# Reading the interface of a minibinder against restriction endonuclease subunit R

The target was restriction endonuclease subunit R from Cyanobacteriota.

Target sequence: MTILQASHLSLEDVHHTFGFQRQYNSSLTSRLSLDTITEFEQRELEQIRTDFDNYLIAGKVSEGLVKALTVFPLLRLAGFYRSPIKISLEEGIADIDIQDQDTKITGRLDILAINKAQQTVDQVSFWVLVIETKNSSVDVSVGLPQLLTYAYKSLDHQDSVWGLSTNGYIYQFIYIQAGNPPIYQLMPVLNLMESESSIKLLQVIKAIALL

Starting binder sequence: SNPFAGMTEEEKKAVELRLLERFMYYYEKWLTKHEADPGNMDAEMIRYQNILLEILDQFLLLRQ

Folding the sequences together gives this model.
């Protein structure tokens, strides 16, 4: 019996272990209904950007501060704090057994949003969004192995799930689909510090909240 | 002085989780009132804002 930590996997390990096929899709937002943000939301988004920038120019922003300054305010503006959505922090996942090997993969989710009103196979709540956060100095690609590993677990009970890897500055959305092989699609990255991109960032998060 | 000096990584992660939970709670309170009346700076709004700023300072100290 071999026990592996999801945090120690490379993207190569994840592709090999789970069989994921990667795709880049510049039109991935076509799966979402993007609505115009309100004047209030635009002003608050500008405040989030300004507050984050004040910390960023002083140096590296820790993972916890990235969540407090960006991820949580964005989730609040996007409607993730409202029923039926529930946010869970730092939850352990059930072991993932590798059928061809005497191997288990363990890990702990960073942020998981579920919809309590939407049931899936086996009466498990629908996973709306899985988020992996890194400190401001780490490339968002570093979060992908953990993100994919955790998202793979959701495919036990649903056909697809949205994921987000972020360092507070750059936001990499992915769309993960069950199959043989399973597929994940990368959206073009969004940038909180660029005005038009930040608007699209909030629009995407809001659209995911409605799924 | 740094109140988190000498903590293990596990202890720091536990503090970080508690700070995040407190931040979520007070940010929701603050934003709800702010959205209802953006110009409101009553005593309750000022209290929430000060709590949020204190939490951010604690994050800075935690990972100094």
């Amino acid at each position: 019996m071999t026990i592996l930590q999801a945090s120690h996997l490379s993207l190569e390990d994840v592709h090999h272990t789970f069989g994921f096929q990667r795709q880049y899709n510049s039109s991935l937002t076509s799966r979402l209904s993007l609505d115009t943000i309100t004047e209030f939301e635009q002003r608050e988004l500008e405040q989030i950007r300004t507050d984050f920038d004040n910390y960023l120019i002083a140096g590296k922003v820790s993972e916890g501060l990235v969540k407090a300054l960006t991820v949580f305010p964005l989730l609040r503006l996007a409607g993730f704090y409202r029923s039926p959505i529930k946010i869970s922090l730092e939850e352990g996942i059930a072991d993932i057994d590798i059928q061809d090997q005497d191997t288990k993969i363990t890990g702990r989710l960073d942020i998981l949003a579920i919809n309590k009103a939407q049931q899936t196979v086996d009466q498990v709540s629908f996973w709306v969004l899985v988020i992996e956060t890194k400190n401001s100095s780490v490339d968002v690609s570093v979060g992908l192995p953990q993100l994919l590993t955790y998202a793979y677990k959701s495919l036990d009970h649903q056909d697809s799930v949205w994921g987000l890897s972020t360092n507070g500055y750059i936001y990499q959305f992915i769309y993960i689909q069950a199959g043989n092989p399973p597929i994940y699609q990368l959206m073009p990255v969004l940038n909180l510090m660029e005005s038009e991109s930040s608007i699209k960032l909030l629009q995407v998060i809001k659209a995911i909240a409605l799924l | 002085s740094n109140p988190f000096a000498g903590m293990t990584e596990e202890e720091k992660k536990a503090v970080e989780l508690r700070l995040l939970e407190r931040f979520m709670y007070y940010y929701e309170k603050w934003l709800t009132k702010h959205e209802a009346d953006p110009g409101n700076m009553d005593a309750e709004m000022i209290r929430y804002q000060n709590i949020l700023l204190e939490i951010l300072d604690q994050f800075l100290l935690l990972r100094q």

All the structures and binding outcomes described here were computed by a model, and none was measured.

## 1. L20F

Predicted binding verdict for L20F in the binder: far worse than the starting design, which served as the reference. L20, on the binder's first helix, had rested against K67 and F72 of the target. With phenylalanine there, the model could not place the binder reliably. Both side chains are hydrophobic, so the likely problem was shape: a broad, rigid ring may not have fitted where leucine did.

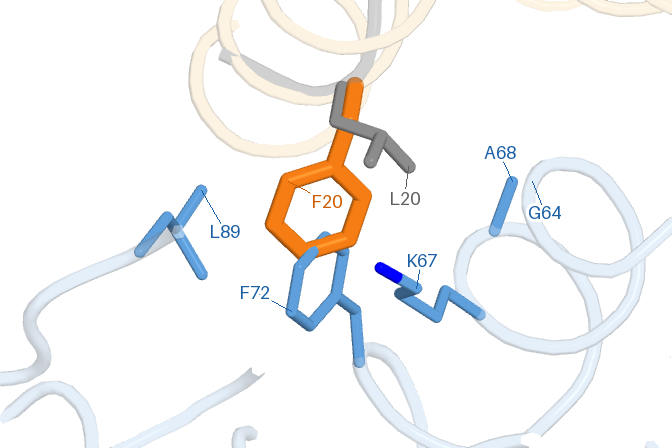
Binder substitution L20F overlaid on the reference pose, with the old side chain in gray, the new one in orange and target residues G64, K67, A68, F72 and L89 in blue. Dashes in these pictures mark polar contacts in a single prediction; only those that persist from model to model count as bonds in the text.

## 2. L31Y

According to the prediction, L31Y made the binder much worse at holding the target. In the reference, L31 sat farther along the first helix, among the target's F40, E44, R76 and L77. The variant settled in a shifted position, where Y31 met target residues S83, I85, K86 and K116 and formed a hydrogen bond to the I85 backbone.

The binder's M24 gained contact with target L89, but its T32 lost a hydrogen bond to target R76. Perhaps the original site had no good place for tyrosine's hydroxyl group. The new contacts did not compensate, and leucine stayed.

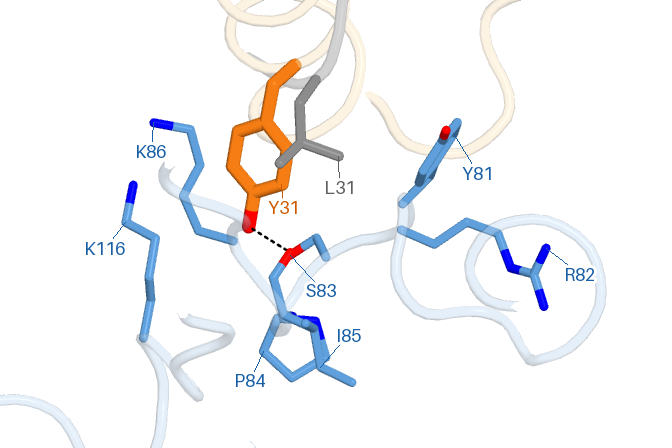
L31Y with the old binder overlaid on the new pose, near target residues including S83, I85, K86 and K116.

## 3. T32V

With T32V included, the binder was expected to fall far short of the reference. Valine is about the size of threonine but has a methyl group in place of the hydroxyl. T32, on the first helix, had made a hydrogen bond to the target's R76, and the valine variant had no dependable binding arrangement. Because the shape changed so little, the missing hydrogen bond was the most plausible cause.

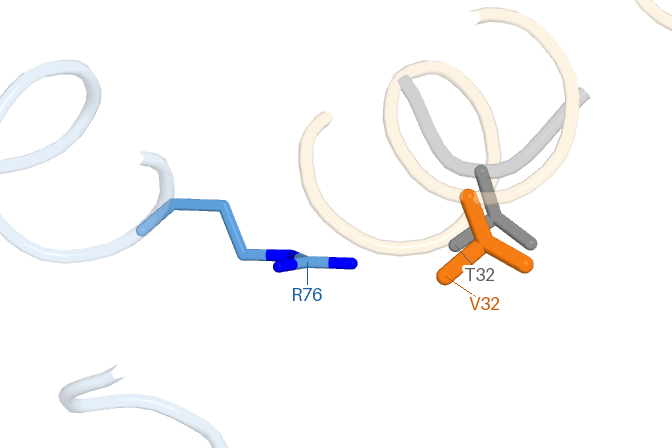
The binder's T32V substitution beside target residue R76.

## 4. E28V

The computed verdict on E28V was that binding worsened sharply. The binder's E28, one helical turn from T32, had formed a salt bridge with target R76 and lain against both R76 and Y81. With valine, the model found no convincing complex. A short, uncharged side chain cannot pair with arginine as a carboxylate does, which suggested that this part of the target favored an acidic partner.

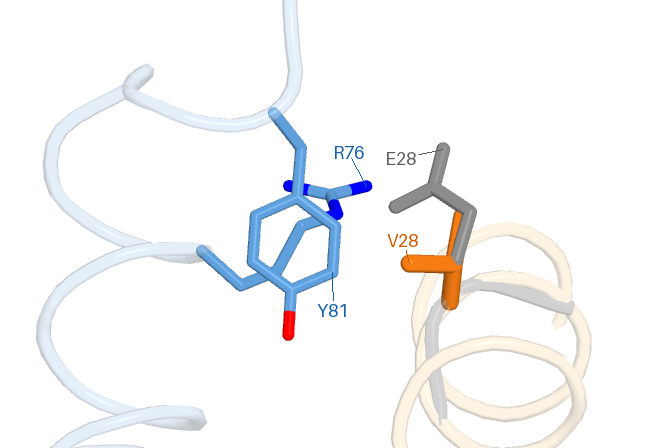
E28V overlaid on the reference pose, with target residues R76 and Y81.

## 5. E16T and L56F

The prediction was that E16T and L56F together made the binder worse at holding the target. On the first helix, E16 had touched target G64 and hydrogen-bonded to its backbone. On the second, L56 had nestled against the target's hydrophobic Y55, L65 and L69.

The variant docked differently, and neither new residue kept a consistent contact with the target. Threonine may have been too short to reach G64, or phenylalanine too bulky for leucine's place, but the effects could not be separated. Neither substitution was kept.

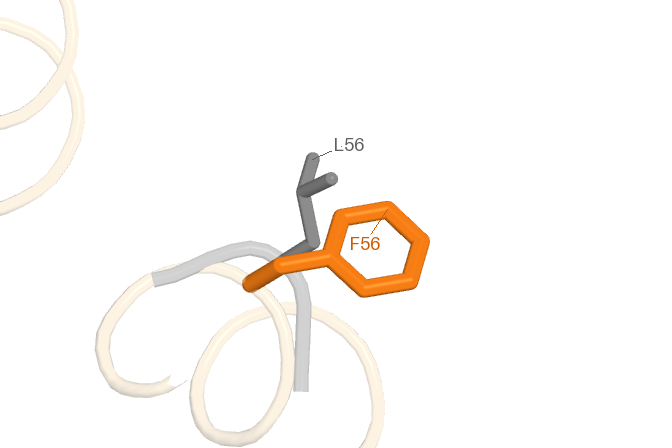
L56F with the old binder overlaid on the new pose, where no target residue is near enough to be drawn.

## 6. L31V

As long as it carried L31V, the binder was predicted to underperform the reference by a wide margin. Leucine had reached the target's F40, E44, R76 and L77, whereas the valine variant could not be positioned with confidence. Valine is also hydrophobic, but it is shorter and branches next to the backbone, which makes it less comfortable in a helix. It probably left the site underfilled. The starting design remained the reference.

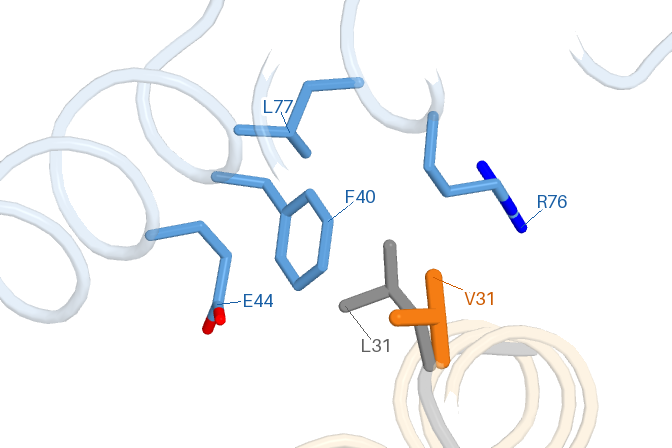
L31V overlaid on the reference pose, among target residues F40, E44, R76 and L77.

## 7. L60V

Predicted binding verdict for L60V: improved. On the binder's second helix, L60 had touched the target's Y55 and L65. The smaller valine kept only Y55, while on the first helix the binder's L17 added target E90 to its existing contact with L89.

Trimming the side chain may have let the helices settle more favorably, although the contacts alone did not establish why. L60V was carried forward, and this variant became the reference.

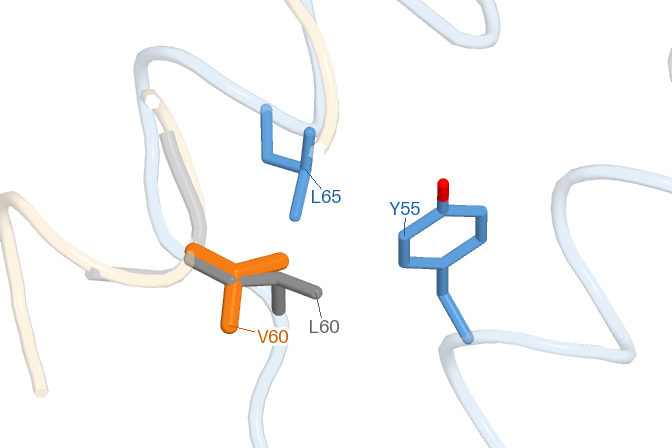
The binder's L60V substitution with target residues Y55 and L65.

## 8. L17F and E28Q

According to the model, L17F combined with E28Q left the binder much less able to hold the target. F17 met the same target residues as leucine had, L89 and E90. Q28 still lay against the target's R76 and Y81, but a hydrogen bond to R76 replaced the salt bridge. Elsewhere, the binder's L56 lost touch with target Y55.

Glutamine is close to glutamate in shape but lacks its charge, so the result was consistent with E28V. The larger ring at position 17 could also have been responsible, however, and both substitutions were dropped.

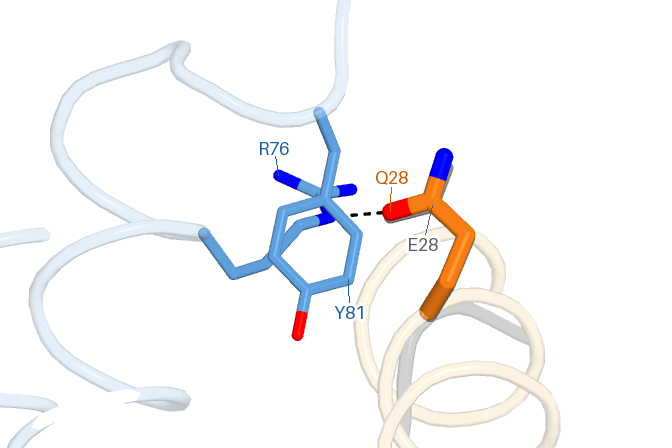
The binder's E28Q substitution beside target residues R76 and Y81.

## 9. F59L

With F59L as its only change, the binder was expected to trail far behind the reference. F59, on the second helix, had covered the target's G64, L65 and A68, and the leucine variant gave no trustworthy placement. Glycine and alanine leave a shallow patch on a helix that a flat ring can cover well. In this version of the binder, leucine may have covered too little of it.

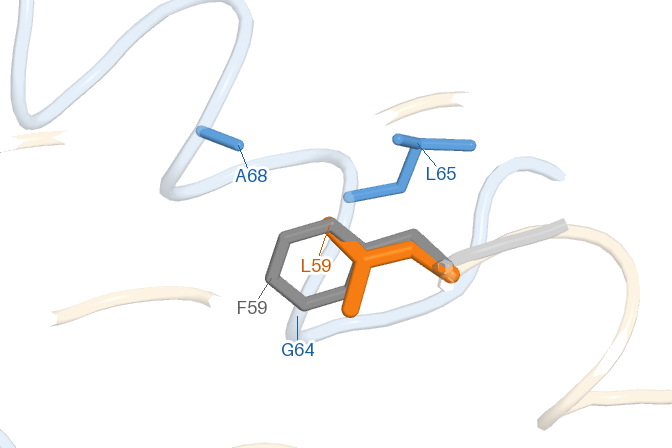
F59L overlaid on the reference pose, with target residues G64, L65 and A68.

## 10. E35Y

For E35Y, the modelled verdict was much weaker binding. The binder's E35, near the end of the first helix, had leaned on target F40, and tyrosine did the same. Pairing two aromatic rings might have looked attractive, and the contacts did not explain the loss. Glutamate was retained.

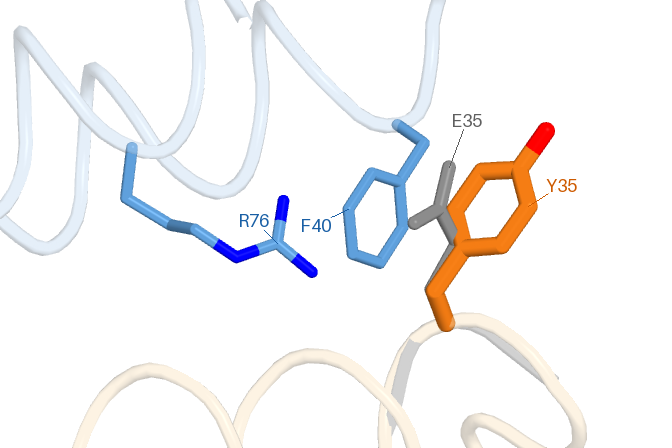
The binder's E35Y substitution with target residues F40 and R76.

## 11. E28D

According to the prediction, E28D made the binder better at holding the target. Aspartate preserved the salt bridge with target R76 and still rested against R76 and Y81. The binder's L31 also regained its contact with target L77, which had been present in the starting design.

Unlike valine and glutamine, aspartate kept the negative charge. Being one carbon shorter than glutamate, it may have held the arginine at a better distance or given up less flexibility on binding. The new reference carried both E28D and L60V.

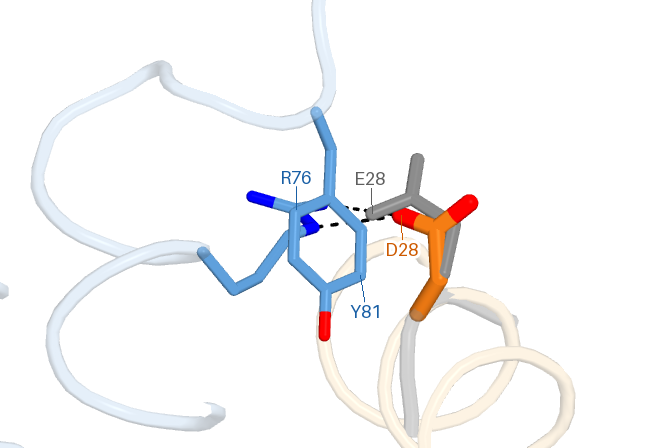
The binder's E28D substitution beside target residues R76 and Y81.

## 12. L20D

As long as L20D was present, the binder was predicted to do far worse than the reference. Leucine had lain against the target's K67 and F72, and with aspartate no reliable complex emerged. A nearby lysine might seem to invite an acid, but much of its side chain is hydrocarbon, and it sat here beside an aromatic ring. Burying a charge in those surroundings was probably costly.

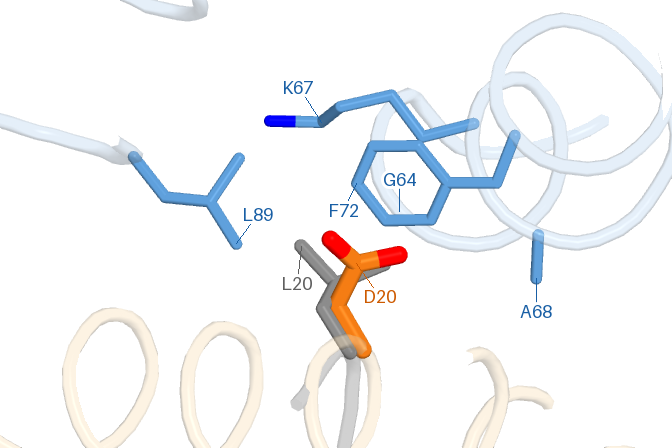
L20D overlaid on the reference pose, with target residues G64, K67, A68, F72 and L89.

## 13. E16Q

Computed binding verdict for E16Q: greatly worsened. In the current reference, the binder's E16 only grazed target G64. Glutamine instead met the target's L89 and E90, the binder shifted, and its L31 lost contact with target L77.

So faint an original contact did not readily account for so large a loss. The negative charge may have helped to orient the binder, a reading that also fitted the altered pose of the variant containing E16T. E16 stayed.

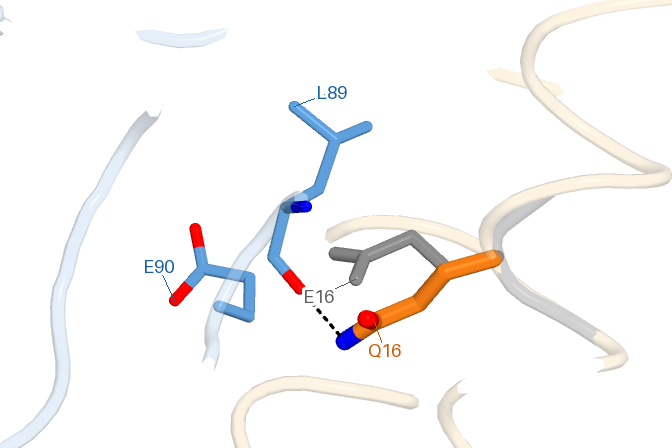
E16Q with the old binder overlaid on the new pose, beside target residues L89 and E90.

## 14. L20F

The model indicated that L20F, now made in the reference carrying E28D and L60V, again left the binder far worse at holding the target. As before, replacing the leucine that met target K67 and F72 left the binder without a well-defined position. Together with L20D, this suggested that the site needed both leucine's hydrophobicity and something close to its shape.

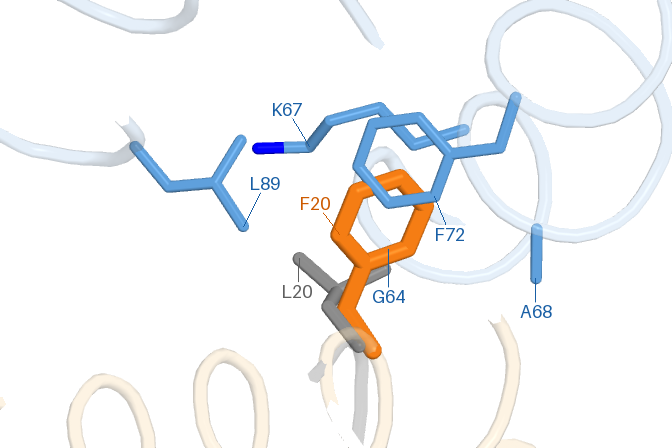
L20F overlaid on the pose of the current reference, with target residues G64, K67, A68, F72 and L89.

## 15. L31F and F59L

With both L31F and F59L included, the binder was predicted to outbind the reference, and the pair was kept. F31 occupied leucine's site among the target's F40, E44, R76 and L77. L59 kept target L65 but gave up G64 and A68. Elsewhere, the binder's L20 reached target G64, its loop residue P38 met target F40, and its V60 touched target L65. Binder D28 no longer pressed against R76, though their salt bridge remained.

Phenylalanine may have filled the site at position 31 more fully than leucine or valine, without tyrosine's hydroxyl to accommodate. Yet L31F was never tested alone, and F59L had fared badly in a binder that also lacked D28. The gain could therefore be assigned only to the pair in this setting.

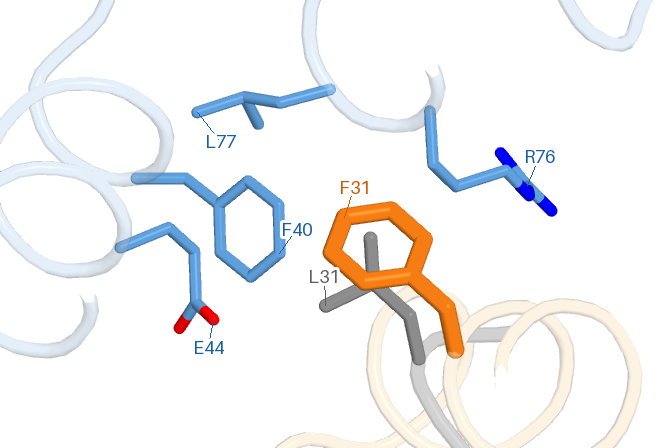
The binder's L31F substitution among target residues F40, E44, R76 and L77.

## The best design and what the target wants

The best design was variant 15, which carried E28D, L31F, F59L and L60V. It was predicted to bind far better than the starting design, and its interface was modelled with confidence.

Final binder sequence: SNPFAGMTEEEKKAVELRLLERFMYYYDKWFTKHEADPGNMDAEMIRYQNILLEILDQLVLLRQ

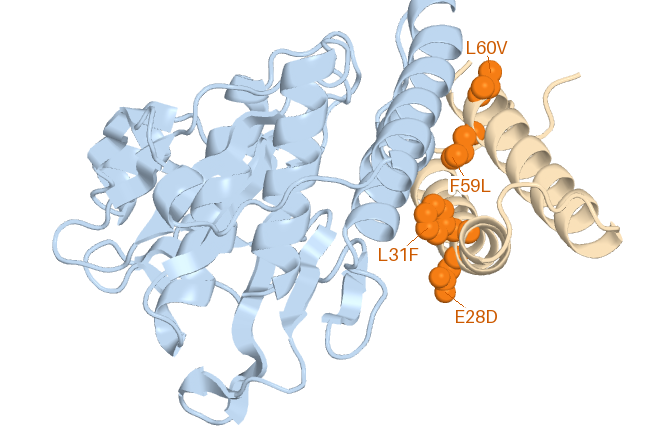
The whole final complex, with the target in pale blue, the binder in pale orange and the side chains that differ from the start as orange spheres.

The predictions favored a hydrophobic face along the binder's first helix. Position 20 did best with leucine against target K67 and F72, and position 31 suited leucine or, alongside L59, phenylalanine near target F40 and L77. Between them, the binder's F23, M24 and Y27 covered target residues including A68, F72, P73 and Y81, though these positions were never varied.

Around the target's R76, the predictions favored polar partners: an acid at binder position 28, preferably aspartate, and the hydrogen-bonding threonine at 32. Glutamate was also preferred at 16 and 35, for less clear reasons. On the second helix, the best design met target L65 and L69 with the aliphatic side chains L56, L59 and V60.

The changes to avoid, by these predictions, were phenylalanine or aspartate at 20, loss of the charge at 16 or 28, valine or tyrosine at 31, loss of the hydroxyl at 32 and tyrosine at 35. Leucine at 59 was favored only in the company of F31 and D28, and without them phenylalanine was the safer choice.